The target is a nuclear transport factor 2 family protein from Lachnoclostridium.

Target sequence: MLHTFIKDYYNTISFDRVEEWKEEALRDFFVRNAILFEYKDGIYHRKTIEEYVSEFTSLIKFHPECFEKGFQEKQVSVKIIENDIGMLVSSEYEKCYRISGKEIKEYGINNMSIVKEEGILKIACLIC

Starting nanobody, numbered sequentially along the chain: EVQLVESGGGLVQAGGSLRLSCVASGIVTSLKRMAWYRQPPGNERDWVATIVNELLFYADSVKGRFTVSRDNAKNTLYLQMNSLEPEDTATYYCWDYDRMIWGQGTLVTVSS

Structure prediction before any mutation:
Amino acid sequence: MLHTFIKDYYNTISFDRVEEWKEEALRDFFVRNAILFEYKDGIYHRKTIEEYVSEFTSLIKFHPECFEKGFQEKQVSVKIIENDIGMLVSSEYEKCYRISGKEIKEYGINNMSIVKEEGILKIACLIC
Amino acid sequence: EVQLVESGGGLVQAGGSLRLSCVASGIVTSLKRMAWYRQPPGNERDWVATIVNELLFYADSVKGRFTVSRDNAKNTLYLQMNSLEPEDTATYYCWDYDRMIWGQGTLVTVSS
């Protein structure tokens, strides 16, 4: 259940063509008031899920040179702690995209706090 | 709060050269993923060049004429423009992919 949820998350953020990007599908992984932090250059940037997906949609729309051959996030590893009050996931991933035909690979970590909302797994907090 | 400020634009004769600067102000640890774009008068912004860590990429229209470089000690991105043509006339913008911010732009006018 939880391993499938994480796999589906990576599949949803990934696409082979920009027309496949569906921000609503990614939003469905999160509770409505989820808290997101992007860690870039030593700084945490707090975002709502709306801001997070809107920014990525804007990148796809206005910076097509980075998405001409799609975009992939692939799971490298996963560590899970599950207890009575929730689930914690730490997942290393590889980000792949191309500019002018040359492949760029970058690595990151998704730290997720996962809850059940009406029996459905949802991300309550993401640090990435 | 980080702001990008471009400079170095101006009027130059065809065949001439200019060097543009994009200085990041504020608390900046690095300029890892940056780009140059340009907006010709009455047109949309066009991609010019991108730097991702150590990798450099150029639009076909500027290959061999334009060069991107970066000085991390000065938090500055550069665009060296050689063999300028009237078609290079545009407002030039730098873009930071990580911070999702644009600079204010610097106008380059290439006269025949």

All structures and binding effects here come from computer modelling, not from measurement.

The first design changes Ser30 to Gly in the binder's CDR1, and predicted binding is stronger. The serine hydrogen-bonds to target Asp41, whereas glycine makes no consistent contact. That bond is evidently dispensable, though the contacts do not explain the gain. The Gly30 design becomes the parent.

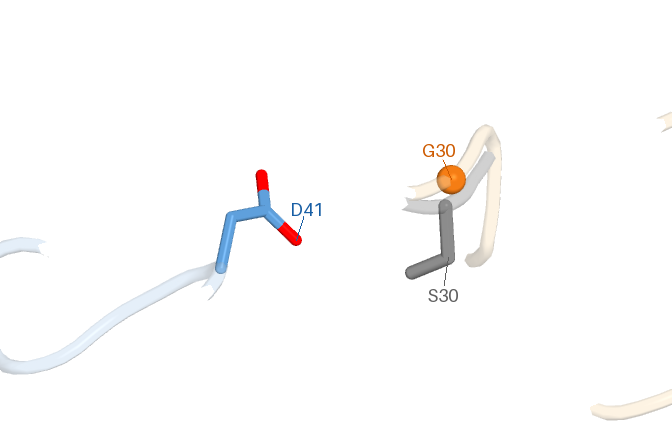
Ser30 to Gly beside target Asp41, with the old side chain in gray, the new one in orange and target residues in blue. In every panel, a dashed line is a polar contact in that particular model; the discussion ignores those that don't recur across predictions.

Leu55 to Ala in CDR2, with Trp95 to Tyr and Tyr97 to Asp in CDR3, gives a large predicted loss. In the parent, Leu55 lies against target Lys102 and Trp95 against His63, while binder Tyr97 contacts His63 and Cys66 and hydrogen-bonds to Glu65. The variant has no reliable modelled complex. Trading a ring for a carboxylate near Glu65 could be costly, but the three mutations cannot be separated.

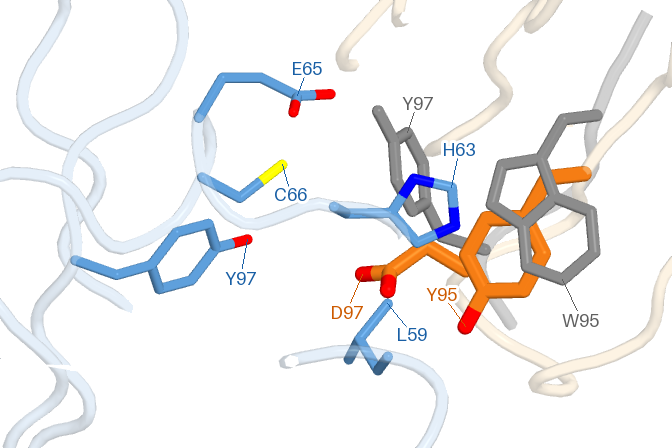
Tyr97 to Asp and Trp95 to Tyr near target Leu59, His63, Glu65, Cys66 and the target's own Tyr97.

Changing Gly30 to Leu leaves predicted binding about the same. The leucine only grazes target Asp41, so its extra hydrophobic bulk seems to find little to cover. The parent keeps glycine.

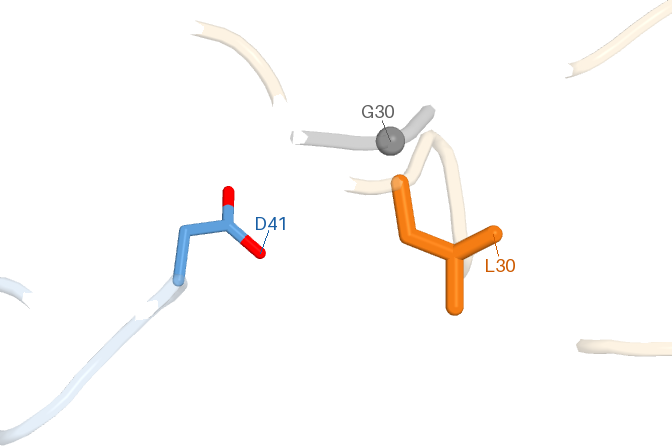
Gly30 to Leu beside target Asp41.

The next design combines Leu55 to Gly and Tyr58 to Arg in CDR2 with Arg99 to His in CDR3. Predicted binding is far weaker, and the model cannot place the binder with confidence. In the parent, Leu55 rests on target Lys102, Tyr58 brushes Ser100, and Arg99 forms a salt bridge with Asp41. Histidine is shorter than arginine and mostly neutral, so it would replace that bridge poorly, although any of the three mutations may be responsible.

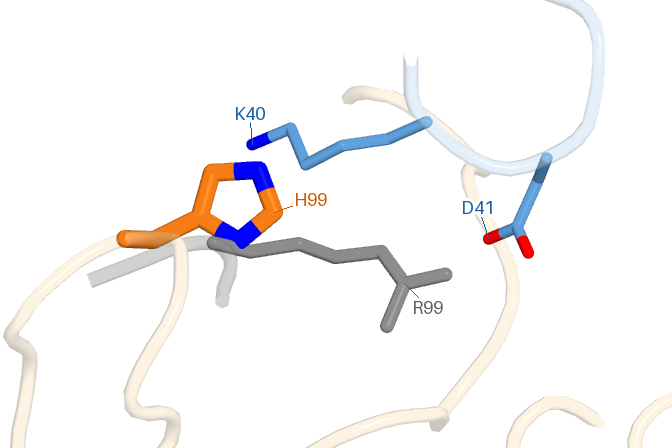
Arg99 to His near target Lys40 and Asp41.

Arg33 to Tyr in CDR1 and Phe57 to Tyr in CDR2 together bring a large predicted loss. The parent's Arg33 pairs with target Glu106, and its Phe57 covers Ile99, Lys102 and Ile104. The mutations remove a positive charge and put a hydroxyl near a largely nonpolar strand surface. Either could hurt, and no dependable pose emerges to tell them apart.

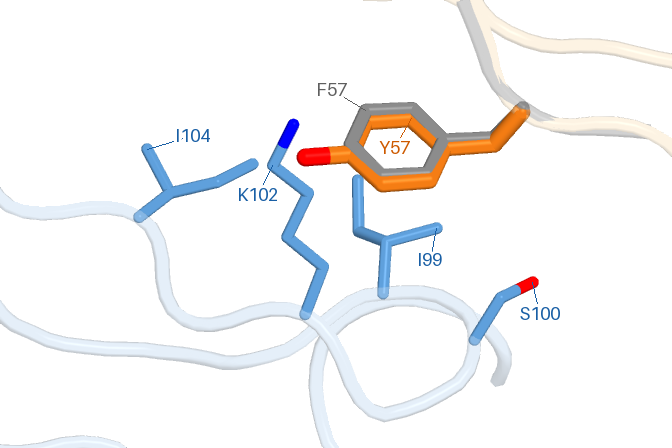
Phe57 to Tyr, laid onto the parent's pose, with target Ile99, Ser100, Lys102 and Ile104.

With Thr50 to Lys and Asn53 to Lys, both in the CDR2 region, predicted binding is much weaker. Thr50 sits at the edge of contact with target Glu65 and Ile99, and Asn53 has no regular partner. The variant's placement is uncertain. Lysine might seem a match for Glu65, but its long, charged side chain may not fit where threonine does.

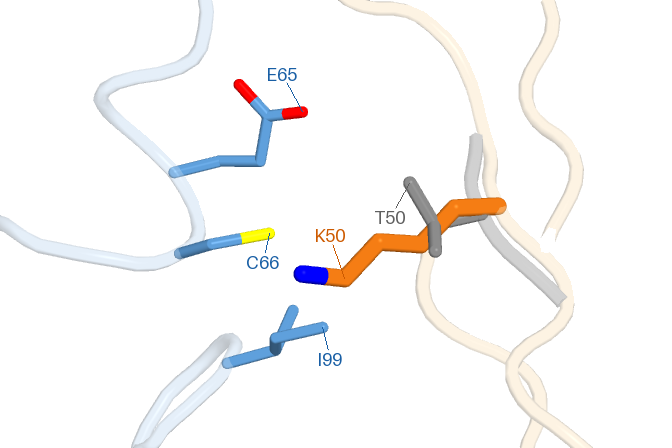
Thr50 to Lys, laid onto the parent's pose, with target Glu65, Cys66 and Ile99.

A single CDR3 mutation, Asp98 to Thr, produces a large predicted loss. The aspartate residue makes a backbone hydrogen bond to target Lys40, and the variant yields no trustworthy complex. Threonine could make such a bond in principle, so its branching next to the backbone may instead disturb the loop's shape.

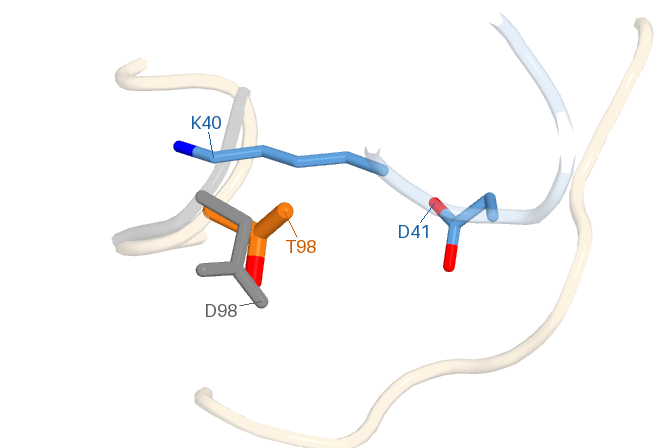
Asp98 to Thr, laid onto the parent's pose, near target Lys40 and Asp41.

Val52 to Asn, in CDR2, makes no real difference to predicted binding. Valine rests against target Ile104, while asparagine hydrogen-bonds to the backbone of target Tyr107. The binder also adopts a different pose, so this says little about whether a polar residue suits the original site. The parent keeps Val52.

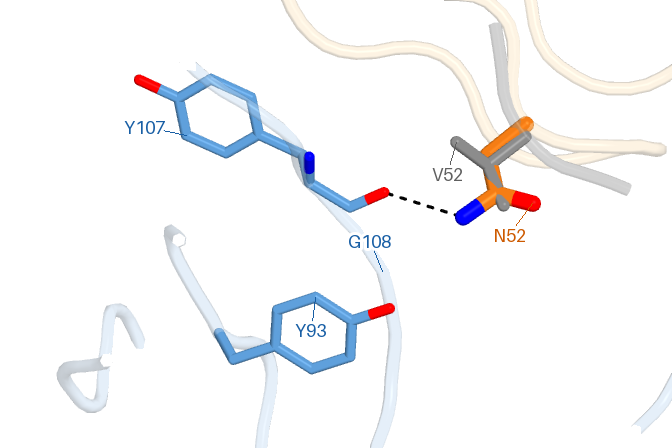
Val52 to Asn, with the old binder laid onto the new pose, near target Tyr93, Tyr107 and Gly108.

Arg33 to His, Leu55 to Val and Trp95 to Leu make predicted binding far weaker as a set. All three shorten side chains that reach the target: Arg33 to Glu106, Leu55 to Lys102 and Trp95 to His63. The model finds no convincing arrangement, plausibly because several parts of the interface loosen at once.

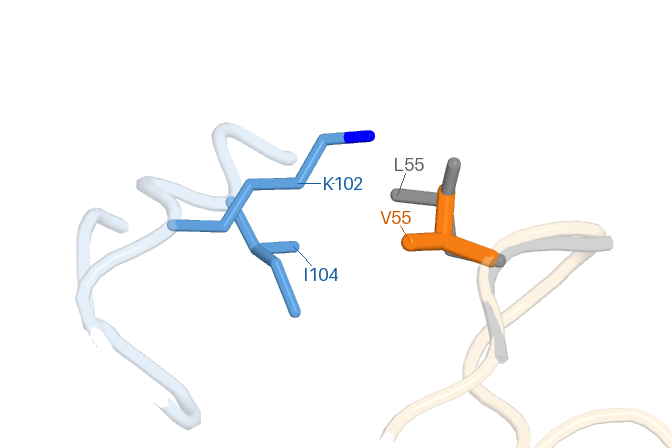
Leu55 to Val, laid onto the parent's pose, near target Lys102 and Ile104.

Leu55 to Glu gives a large predicted gain. Like leucine, glutamate lies along target Lys102, but it also forms a salt bridge with it. A polar tip probably suits the lysine's charged end better than a purely hydrophobic one. In CDR1, binder Thr29 gains a backbone hydrogen bond to target Asp41, which may also contribute. This design, with Gly30 and Glu55, is the new parent.

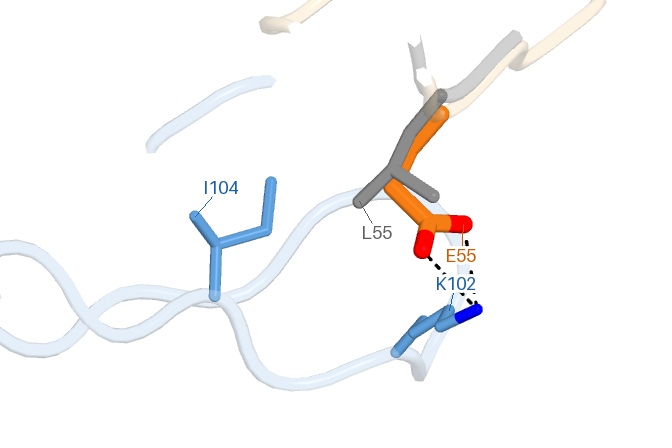
Leu55 to Glu beside target Lys102 and Ile104.

Binder Tyr97 to Phe leaves predicted binding essentially unchanged. Removing the hydroxyl ends the hydrogen bond to target Glu65, but the ring keeps His63 and Cys66 and now reaches Leu59. Framework Tyr37 also settles against Glu65. The new packing appears to offset the lost bond, and the mutation is not kept.

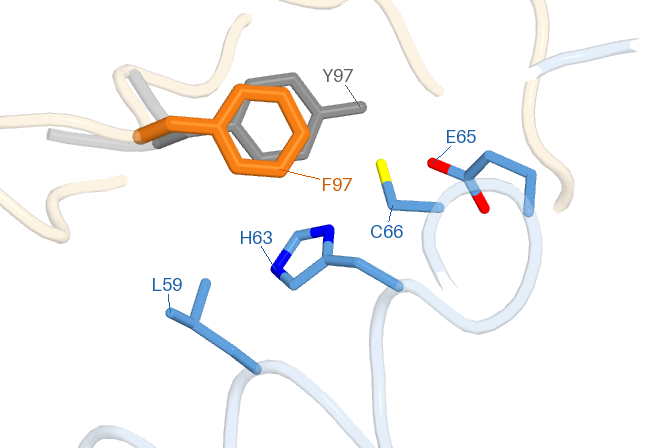
Tyr97 to Phe among target Leu59, His63, Glu65 and Cys66.

For Val52 to Ile, the result is a predicted loss. The larger side chain contacts target Ile99 in place of Ile104, and binder Glu55 stops packing against Lys102, which it does in the parent. With these neighbours, the extra carbon seems to shift CDR2 on the target's strands.

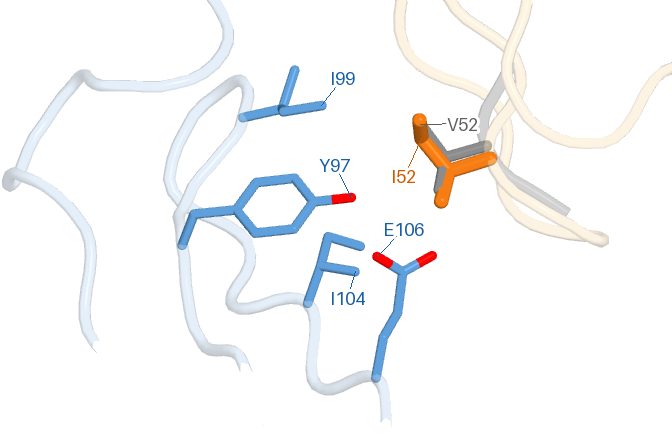
Val52 to Ile near the target's Tyr97, Ile99, Ile104 and Glu106.

Pairing Phe57 to Thr with Asp98 to Asn makes predicted binding much weaker, and the binding mode is left unresolved. Threonine is small and polar for the patch of target Ile99, Lys102 and Ile104 that Phe57 covers. Asparagine alters the residue that hydrogen-bonds through the backbone to Lys40. Neither effect is isolated.

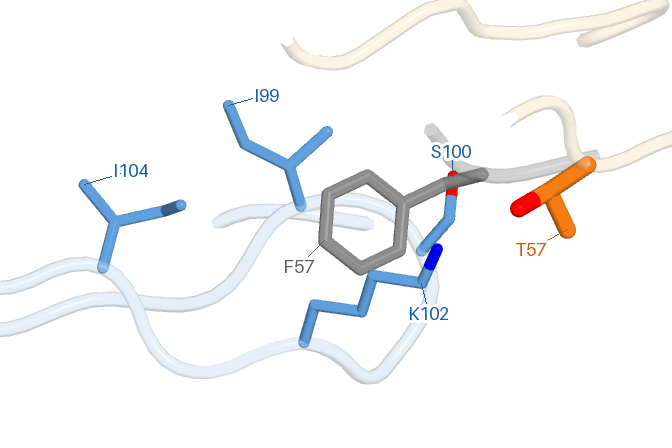
Phe57 to Thr near target Ile99, Ser100, Lys102 and Ile104.

Val28 to Ile in CDR1, Val52 to Ile and Tyr97 to Phe amount to no appreciable change in predicted binding. Ile28 gives up valine's marginal contact with target Asp41, and Thr29 loses its bond there. Ile52 this time stays on Ile104, Phe97 again adds Leu59, and Tyr37 meets Glu65. The cost of Ile52 thus seems to depend on its surroundings. The parent is unchanged.

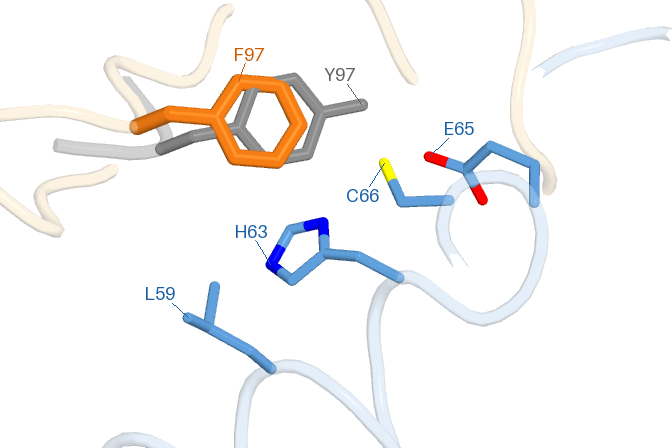
Tyr97 to Phe, one of three mutations, with target Leu59, His63, Glu65 and Cys66.

Val52 to Ile, Phe57 to Ile and Tyr97 to Phe together give a predicted gain. Ile52 contacts Ile104 and the target's own Tyr97, Ile57 holds Ile99 and Lys102 while releasing Ile104, and Phe97 spans Leu59, His63 and Cys66. Elsewhere, binder Lys32 forms a salt bridge with Asp41, and framework Tyr37 and Trp47 gain packing with Glu65 and Ser100. Thr29 loses its hydrogen bond and Glu55 its packing against Lys102.

Neither Ile52 nor Phe97 helps alone, which suggests a joint fit, perhaps with the smaller residue at 57 making room for the larger one at 52. All three mutations pass into the new parent.

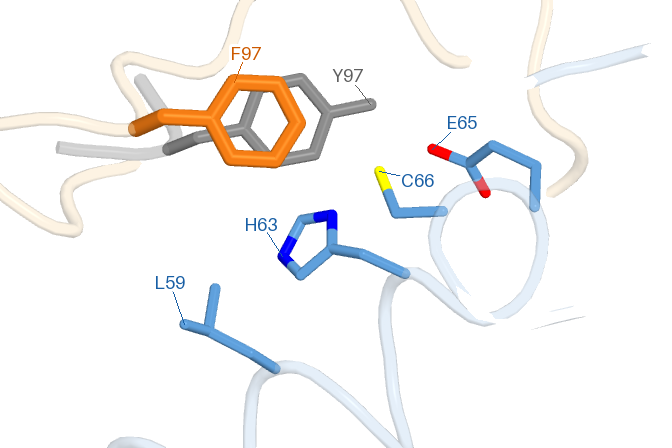
Tyr97 to Phe, made alongside two CDR2 mutations, with target Leu59, His63, Glu65 and Cys66.

Binder Glu55 to Gln has little effect on predicted binding. Glutamate bridges to target Lys102 and touches Ile104, whereas glutamine simply lies against Lys102. Binder Asp98 also loses an unfavourable approach to the like-charged Asp41, which may compensate. The salt bridge looks optional here, and a long polar side chain may be enough. Glu55 stays.

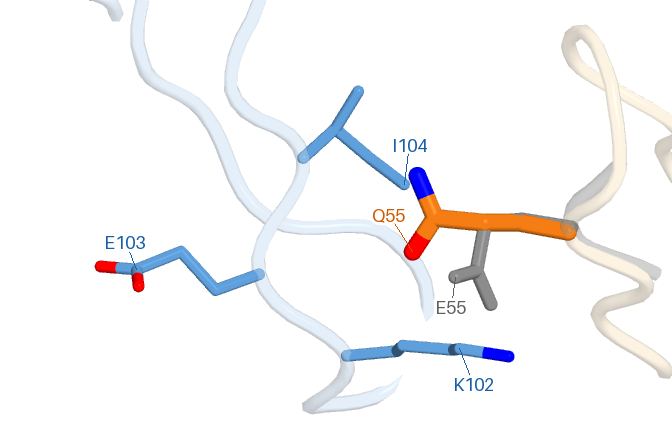
Glu55 to Gln near target Lys102, Glu103 and Ile104.

Changing Phe97 to Tyr causes a large predicted loss. The hydrogen bond to target Glu65 returns and the ring still meets His63 and Cys66, but contact with Leu59 disappears. These two residues are interchangeable in the earlier parent, so the preference depends on context. With Ile52 and Ile57 present, reaching Leu59 appears to matter more than bonding to Glu65.

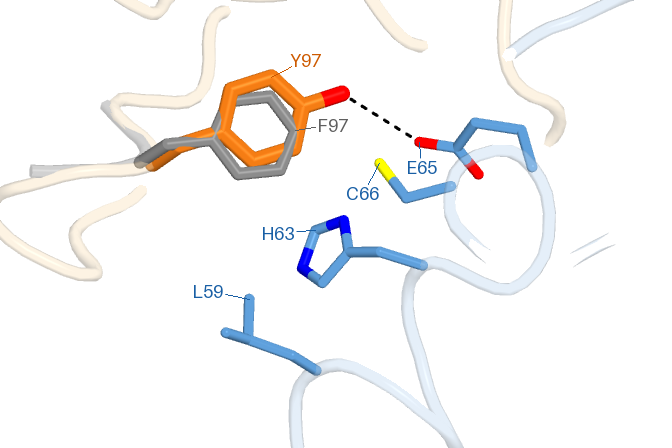
Phe97 to Tyr among target Leu59, His63, Glu65 and Cys66.

With Phe97 to Trp and Asp98 to Ala, predicted binding is stronger. Tryptophan covers the same target Leu59, His63 and Cys66 with a broader ring. Alanine removes the negative charge near Asp41, nestles against Lys40 and Asp41, and makes a backbone hydrogen bond to His45 in place of the one to Lys40. Binder Arg33 takes over from Lys32 in bridging to Asp41, Trp95 reaches Leu59 and Met100 reaches Lys40, while Ile52 leaves target Tyr97 and Glu55 leaves Ile104.

Both fuller packing and relief of repulsion are plausible causes, and the two mutations share the credit. This design becomes the parent.

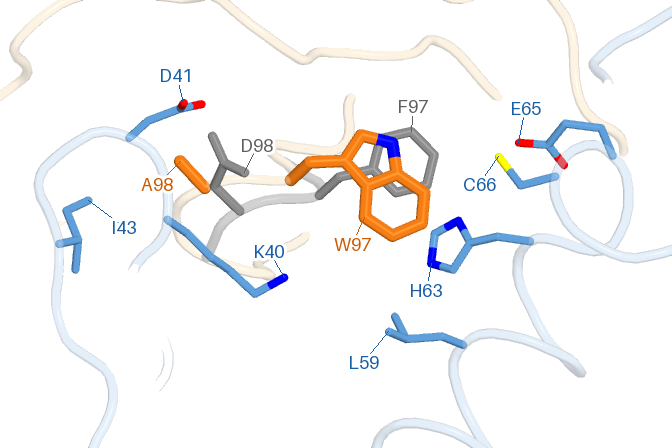
Phe97 to Trp and Asp98 to Ala with target Lys40, Asp41, Ile43, Leu59, His63, Glu65 and Cys66.

Ile52 to Val, Ile57 to Val and Trp97 to Tyr lead to a large predicted loss. Val52 contacts target Glu106 instead of Ile104, and Val57 keeps Ile99 and Lys102 but also lets go of Ile104. Binder Tyr97 bonds to Glu65 and misses Leu59, as does Trp95, while Ala98 loses Asp41 and His45. New contacts from Thr50 to Ile99, Asn53 to Glu106 and Glu55 to Ile104 do not make up the difference. The pattern fits weakened hydrophobic packing, though no single mutation can be blamed.

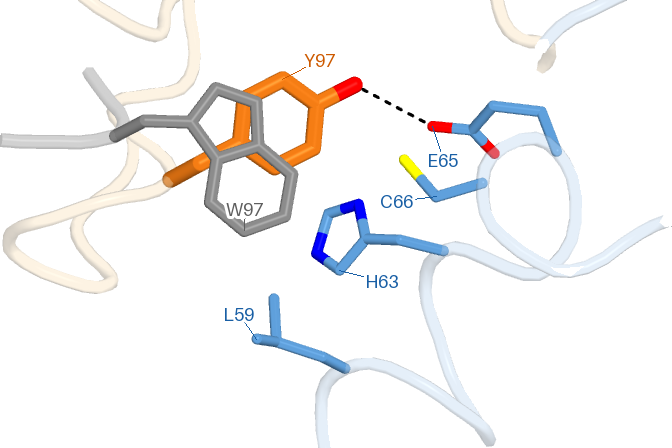
Trp97 to Tyr among target Leu59, His63, Glu65 and Cys66.

The best design overall carries Ser30 to Gly, Val52 to Ile, Leu55 to Glu, Phe57 to Ile, Tyr97 to Trp and Asp98 to Ala. Its predicted binding is far stronger than that of the starting nanobody, and its interface is modelled with confidence.

Final sequence: EVQLVESGGGLVQAGGSLRLSCVASGIVTGLKRMAWYRQPPGNERDWVATIINEELIYADSVKGRFTVSRDNAKNTLYLQMNSLEPEDTATYYCWDWARMIWGQGTLVTVSS

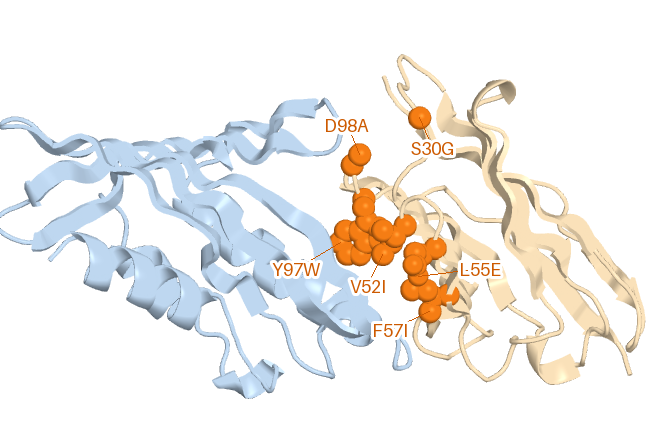
The whole final complex, with the target in pale blue, the binder in pale orange and the side chains that differ from the start as orange spheres.

On this target, the predictions favor aromatic cover for the helical patch of Leu59, His63 and Cys66. Binder position 97 does best with a ring that reaches Leu59, either Trp or Phe, supported by Trp95, Met100 and framework Trp102. Framework Tyr37 supplies hydrogen bonds to His63 and Glu65. On the strand surface of Ile99, Lys102 and Ile104, the preferred arrangement is Ile at both 52 and 57 alongside Trp47, with a long polar residue, Glu or Gln, at 55 facing Lys102.

Near target Lys40, Asp41 and His45, the best model has a small, uncharged Ala98, with Arg33 bridging to both Asp41 and Glu106 and Arg99 resting on Ile43. Position 30 needs no hydrogen bond. The predictions argue against Thr at 98, against Ile52 on its own, and against Tyr at 97 once the two isoleucines are in place. Combinations that replace Arg33, shrink Trp95 or put lysines at 50 and 53 also fare poorly, although the individual costs remain unknown.